Substitutions in a minibinder against a Streptomycetaceae adenylate cyclase

The target is an adenylate cyclase from Streptomycetaceae, possibly a single domain of it: MPTETERKYLVSADDPRWRAEVRETRTLRQGYLSPDPACEIRIRVIDDTAAYLTVKGPRDGPTRAEYEYPVPVADALELLGLCGPRVLVKHRHTLPDDWIVDEYAPPHAGLAVAEIEWQGDPATPPPRPPWAGEDITGDRAYSNATLTTSPSP

The starting design is a 68-residue minibinder: SQEEINRLRKMIRVVARMLPADQRELARLLAAGRSADILKQIRFKTPKIATDKFVIGFLENNVRELQQ

Computed backbone of the complex, before any changes:
């Protein structure tokens, strides 16, 4: 069963320490066919050039089952339009050592979240950079699915 | 609401449209031989088809629940 293990941290959107490290930025548009944390179904379009359909199972600590497959961009754009208000846009910055920082667009402007995904023991995350703030892993207030249905934290 | 049911049905149609193309590609791969590359593609396509079917069934259940 494919799984993903990750941690998430709040970061300051204006902090030059991570901004100076950015190597690449992509725009992610995503919508939720199901926001249910027990069975999350997401469509994501990246820079209008690639798209993915993702099904995620319930979270077990930093780990959850994840089934993600490419789909035609045209089909993904149609699904995205059908998601109604359950959509969000974020700008994903790629940093060294597999770190990313997601900056959210309105209505969640000002929110920035660092993520790190790793293989191996879930109890042994990669070292936290000095610019990574509060650990929000598993905090439902910051889940992307919840952000599409709730006011900004 | 009937508007939400209609939206779900449109989503089902889009995902269902992907399924025949994925099934045809799997059939082509199964007929193409047993090279390592072909077997890798089969291993990827099989769970994609299962995922398509799962999403369709999940959304169909949501429609049924809204109709009750």
């Amino acid at each position: 069963m494919p799984t993903e293990t990750e941690r998430k941290y709040l970061v300051s959107a204006d902090d030059p320490r991570w901004r100076a490290e950015v190597r690449e930025t992509r725009t992610l548009r995503q919508g939720y066919l199901s926001p249910d944390p027990a069975c999350e179904i997401r469509i994501r379009v990246i820079d209008d050039t690639a798209a993915y359909l993702t099904v995620k199972g319930p979270r077990d600590g930093p780990t959850r089952a994840e089934y993600e497959y490419p789909v035609p961009v045209a089909d993904a754009l149609e699904l995205l339009g059908l998601c109604g208000p359950r959509v969000l846009v974020k700008h994903r910055h790629t940093l060294p050592d597999d770190w990313i920082v997601d900056e959210y667009a309105p209505p969640h402007a000002g929110l920035a979240v660092a993520e790190i995904e790793w293989q191996g023991d879930p109890a042994t995350p990669p070292p936290r950079p000095p610019w990574a703030g509060e650990d929000i892993t598993g905090d439902r207030a910051y889940s992307n699915a919840t952000l599409t249905t709730s006011p900004s934290p | 609401s009937q508007e939400e049911i209609n939206r779900l049905r449109k989503m089902i149609r889009v995902v269902a449209r992907m399924l025949p193309a994925d099934q045809r590609e799997l059939a082509r791969l199964l007929a193409a031989g047993r090279s390592a590359d072909i077997l890798k593609q089969i291993r990827f396509k099989t769970p994609k088809i299962a995922t398509d079917k799962f999403v369709i069934g999940f959304l169909e259940n949501n429609v049924r629940e809204l109709q009750q």

All structures and binding effects here are computed predictions, not experimental measurements.

We begin with L59D, in the binder's second helix, where the leucine only grazes target L33. The variant ranks far worse than the starting design, our reference for now. The model cannot place it with confidence, perhaps because a carboxylate is costly beside a hydrophobic side chain.

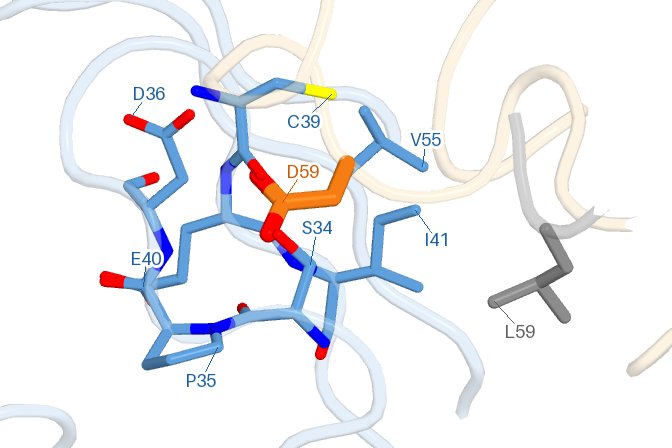
L59D overlaid on the reference pose near target S34, C39 and I41, with the old side chain gray, the new one orange and target residues blue. In every panel, a dashed line is a polar contact in that particular model; the text follows the consensus of the predictions, so the two can differ.

R7M/F54L alters both helices: binder R7 lies against target L82, and binder F54 against target C39 and V55. Predicted affinity falls sharply. No reliable pose emerges, and we cannot apportion the loss between the two substitutions.

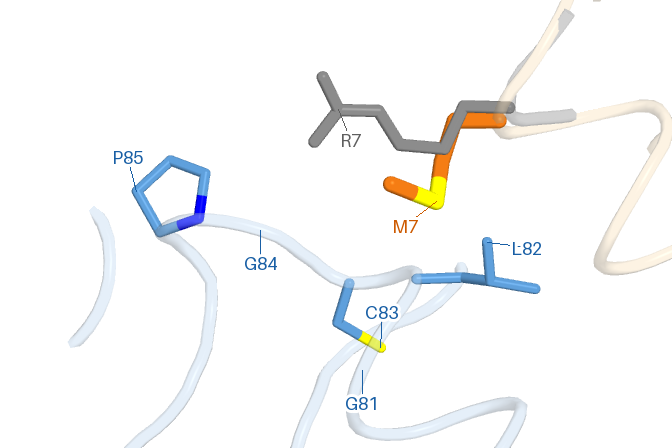
R7M overlaid on the reference pose, near target L82 and C83.

F54G removes that same ring from target C39 and V55, this time with no other change. The variant ranks worse. Glycine makes no lasting contact, so the likely cost is lost hydrophobic packing, possibly compounded by a more flexible helix.

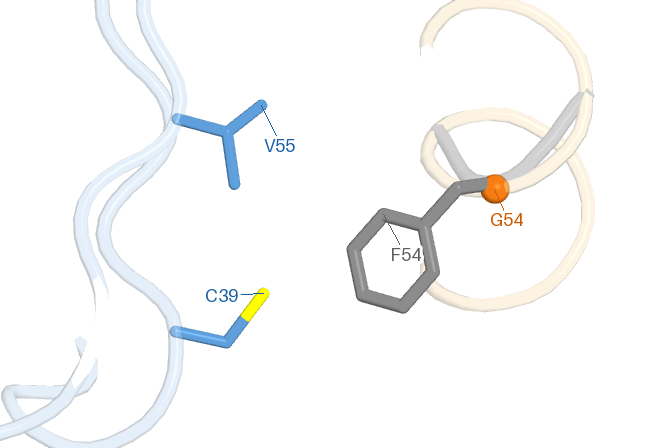
F54G with target C39 and V55.

R17A, in the first helix, replaces an arginine that forms salt bridges with target D75 and E78. By the model, this variant is less likely to bind. Alanine holds no steady contact with the target, which suggests that the charge pairing was doing useful work.

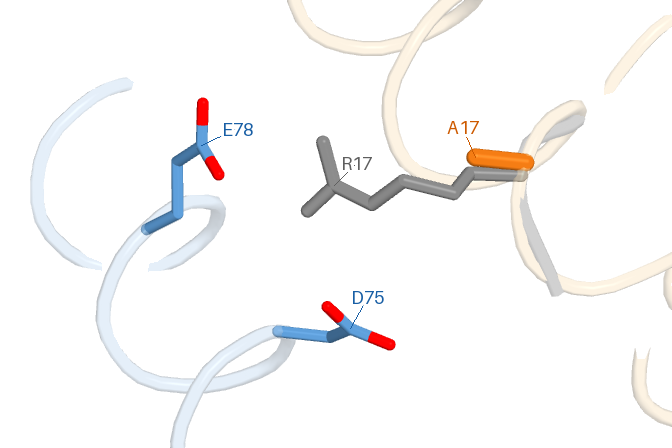
R17A with target D75 and E78.

M11I/V14I changes two neighbors on the first helix. M11 packs against target L33, L79, L82 and C83, and V14 against target D75, E78 and L79. Predicted affinity falls. I11 no longer reaches C83, I14 loses D75, and binder V15 comes away from target L79. The isoleucines seem to fit this surface less well, though either could be responsible.

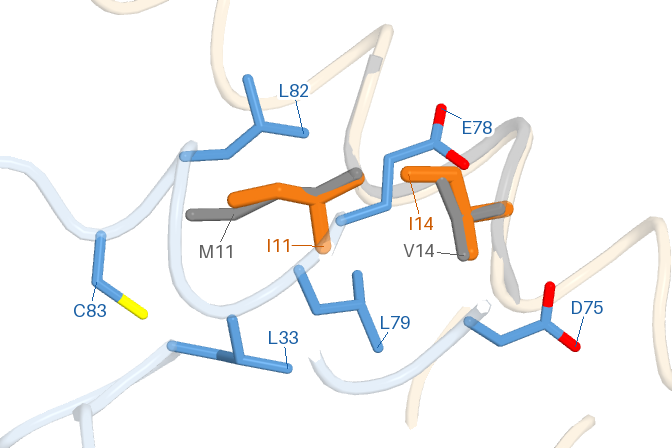
M11I/V14I with target L33, D75, E78, L79, L82 and C83.

R7F puts an aromatic ring where the arginine rests on target L82. It ranks far worse, with no trustworthy pose. A leucine neighbor might seem to invite a ring, but the position may need a polar group or have too little room.

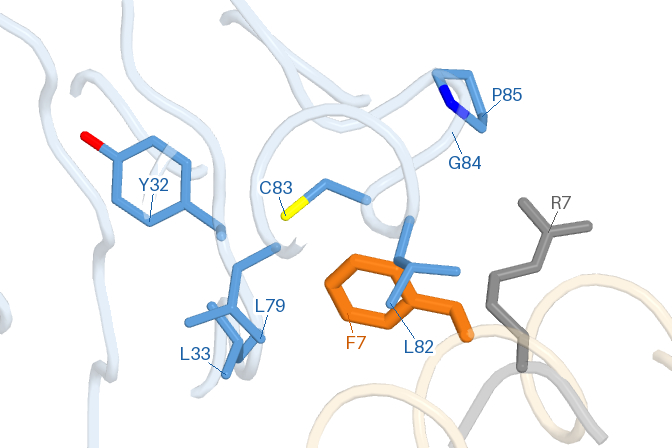
R7F overlaid on the reference pose, near target L33, L79, L82 and C83.

F58Q exchanges a second-helix phenylalanine that touches target S34, C39 and I41. The ranking is essentially unchanged, and we keep the reference. Glutamine still meets C39 and I41, while binder L59 settles against target L33 and binder N62 hydrogen-bonds to target S34. The ring appears dispensable, perhaps because these neighbors compensate.

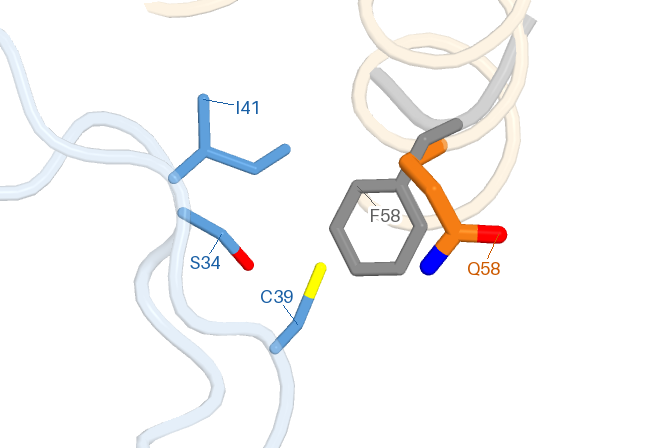
F58Q with target S34, C39 and I41.

R17F returns to the arginine paired with target D75 and E78. The model finds the variant much less likely to bind and offers no dependable pose. Like alanine, phenylalanine cannot form the salt bridges, and crowding two carboxylates with a nonpolar ring probably adds a further penalty.

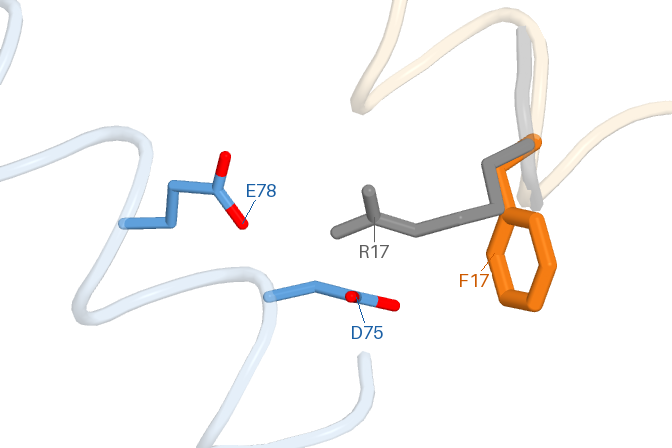
R17F overlaid on the reference pose, beside target D75 and E78.

K10F/V14Y introduces two rings on the first helix, where K10 touches target L82 and V14 sits against target D75, E78 and L79. Predicted affinity drops steeply, and the binder's placement becomes uncertain. Excess bulk between the helices of the two proteins is plausible, but neither substitution is isolated.

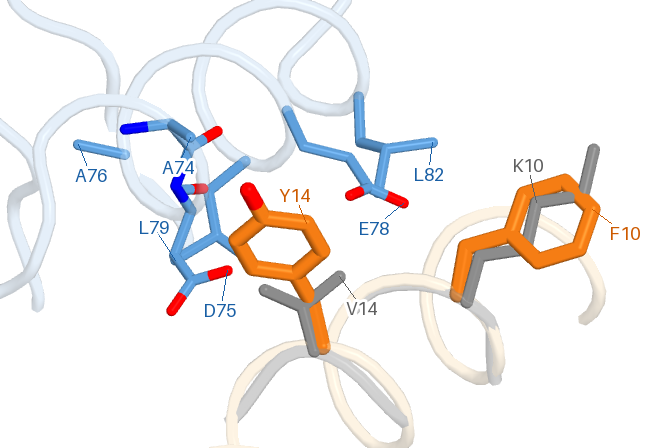
K10F/V14Y overlaid on the reference pose, near target D75, E78, L79 and L82.

T51V/F58V acts on the second helix, where T51 contacts target Y69 and F58 contacts target S34, C39 and I41. This variant ranks better and becomes the reference, so both valines carry forward. V51 stays on Y69, V58 keeps only I41, and binder L59 now packs against target L33. A methyl in place of a hydroxyl may suit the tyrosine ring, and a smaller residue at 58 may let the helix settle, but the gain belongs to the pair.

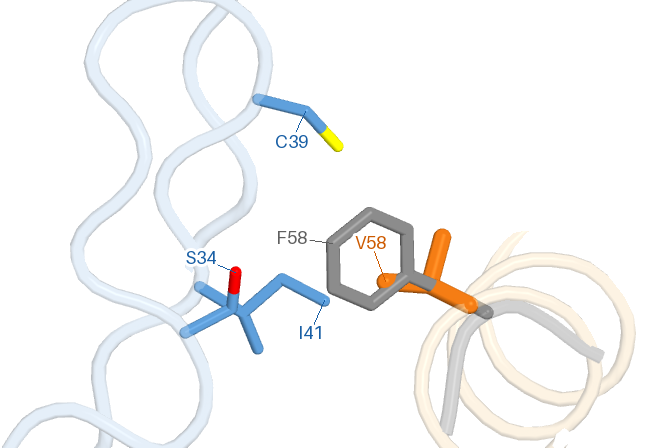
F58V with target S34, C39 and I41.

L59E replaces the leucine that now rests on target L33. Predicted affinity falls a long way. Glutamate still reaches L33, so contact alone is not enough; as with aspartate, the likely problem is a negative charge against a nonpolar surface.

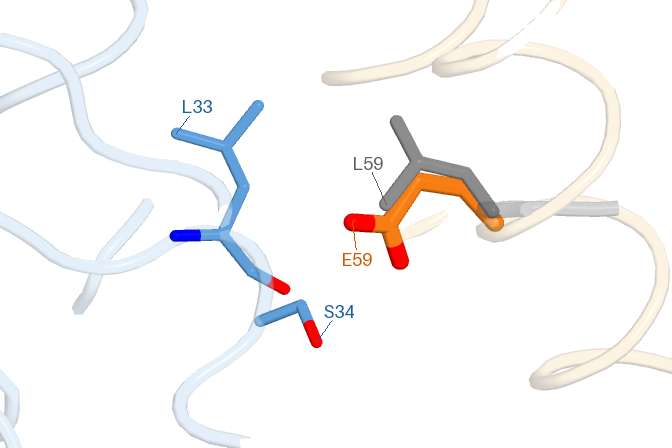
L59E with target L33 and S34.

E4R reverses a charge near the binder's N-terminus. E4 forms a salt bridge with target R86 in the starting design but has no persistent contact in the current reference. The variant ranks far worse. The binder adopts a different pose, with R4 against target M1. Repulsion from target R86 is conceivable, though the reference's contacts do not explain the shift.

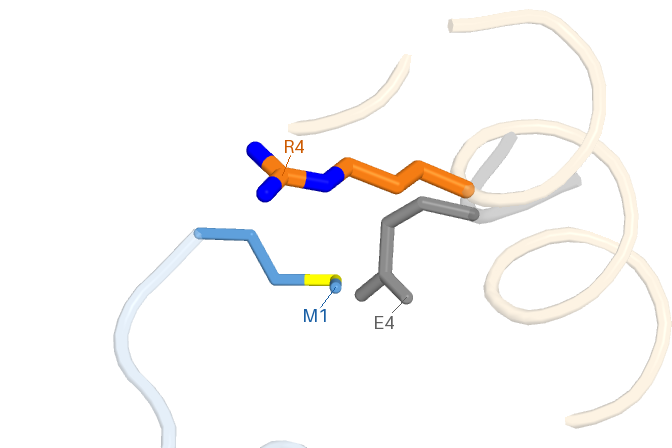
E4R near target M1, with the reference binder overlaid on the new pose.

V14L/V58W enlarges two binder valines, the first lying against target D75, E78 and L79 and the second against target I41. By the model, binding becomes much less likely. W58 hydrogen-bonds to target S34 and touches target D36, C39 and I41, yet L14 loses D75, and binder F44 lifts off target Y69 and P70. The added bulk may displace the binder, gaining contacts in one place at the expense of another.

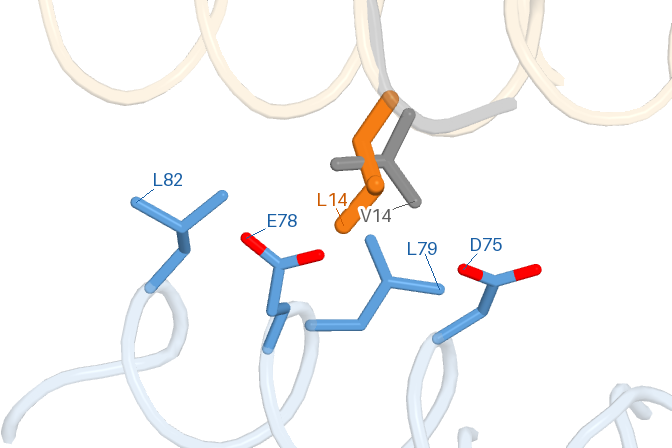
V14L with target D75, E78, L79 and L82.

F44W/K48W places two tryptophans in the second helix, where F44 covers target Y69 and P70 and K48 lies along Y69. It ranks far worse. W44 retains only P70, while W48 touches both. The two indoles may compete for a small surface, although the loss of the lysine's charge could also matter.

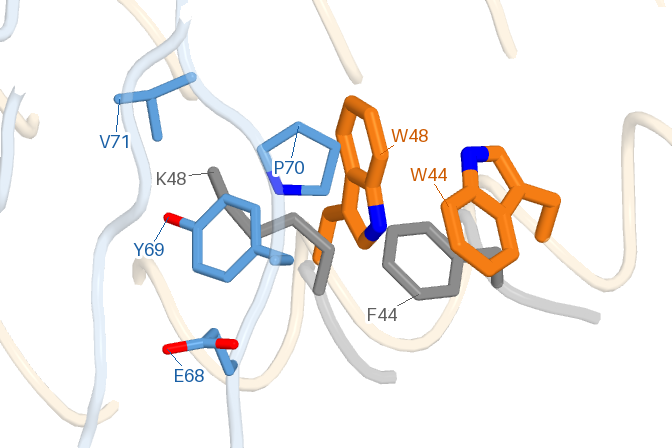
F44W/K48W with target E68, Y69, P70 and V71.

M11R/D52Y changes the methionine nestled among target L33, L79, L82 and C83, along with an aspartate that has no stable target contact. Predicted affinity falls heavily, and no convincing pose is found. Burying a charge in that hydrophobic patch is the obvious suspect, but we cannot exclude the tyrosine.

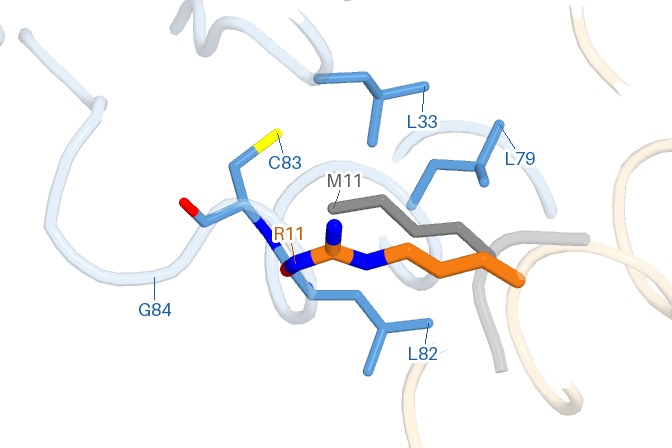
M11R with target L33, L79, L82 and C83.

D52I changes only that second-helix aspartate, which makes no regular contact with the target. The model rates this variant more likely to bind, and it becomes the reference. I52 merely brushes target L53, but binder K48 gains a hydrogen bond to the backbone of target P70, and binder V51 adds packing against target Y67. The benefit may be indirect, with removal of a charge letting the helix sit more snugly.

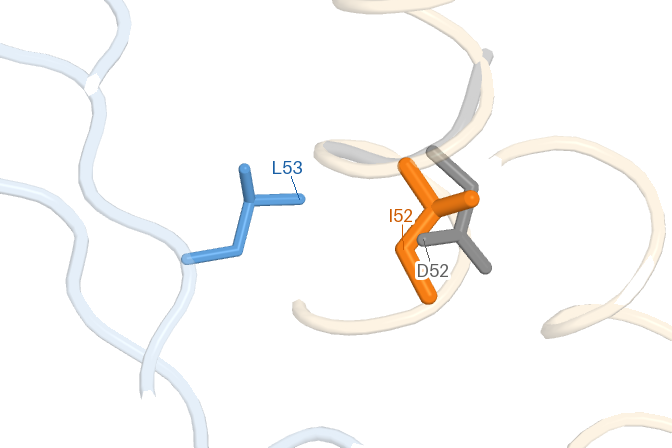
D52I with target L53.

R7N/V58H replaces an arginine that both packs against target L82 and hydrogen-bonds to its backbone, and the valine on target I41. Predicted affinity holds about level, so the reference stays. N7 keeps both interactions, while H58 touches I41 and target S34, hydrogen-bonding to the latter. Asparagine can donate a hydrogen bond where methionine and phenylalanine cannot, which may explain the pattern at position 7.

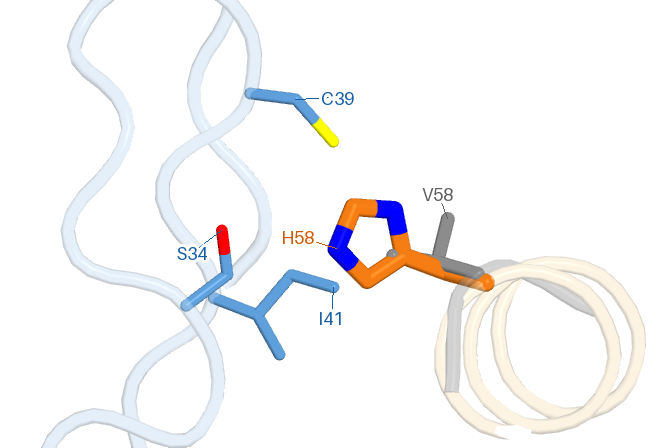
V58H, in the double variant, with target S34, C39 and I41.

V58H alone again replaces the valine against target I41. It ranks about the same and is not kept. Histidine hydrogen-bonds to target S34 and packs against target C39 and I41, with no evident net benefit. Comparison with the double variant suggests that R7N is also roughly neutral.

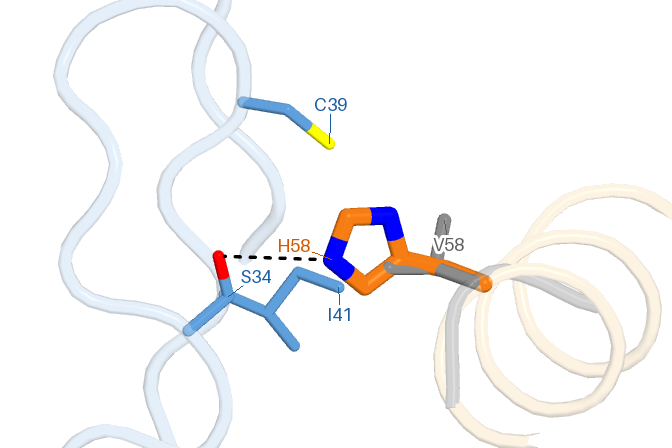
V58H with target S34, C39 and I41.

The best design overall carries T51V/D52I/F58V, has a confidently predicted interface and ranks far better than the start: SQEEINRLRKMIRVVARMLPADQRELARLLAAGRSADILKQIRFKTPKIAVIKFVIGVLENNVRELQQ

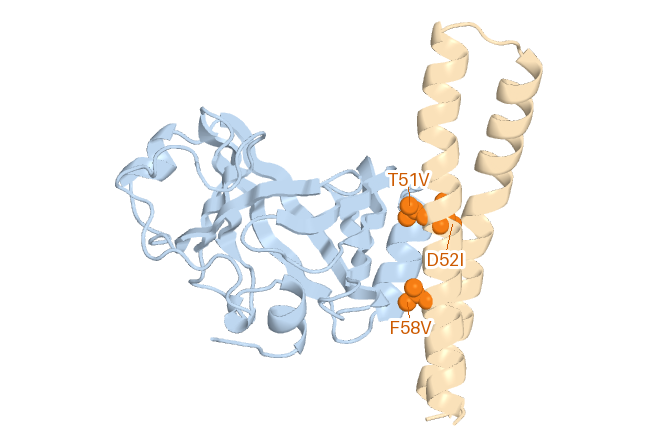
The final complex, with the target pale blue, the binder pale orange and side chains that differ from the start as orange spheres.

The predictions favor two helices presenting closely fitted hydrophobic side chains, with a few well-placed polar groups. On the binder's first helix, M11 fills the patch formed by target L33, L79, L82 and C83, supported by K10, V15, M18 and a compact V14. Binder position 17 wants a positive charge for target D75 and E78, and position 7 appears to want a hydrogen-bond donor for the backbone of target L82.

On the second helix, the model favors F44, P47, K48 and V51 around target Y69, isoleucine over aspartate at 52, and the F54 ring against target C39 and V55. Binder V55 and V58 cover target I41, though position 58 also tolerates glutamine or histidine, and binder L59 meets target L33.

The predictions argue against acids at binder position 59, arginine at 4, phenylalanine at 7 or 17, alanine at 17 and glycine at 54. Larger residues at 14, tryptophans at 44, 48 or 58, and replacements for M11 also fare poorly, though only ever tested in pairs. Extra contacts from a bigger side chain do not by themselves raise predicted affinity.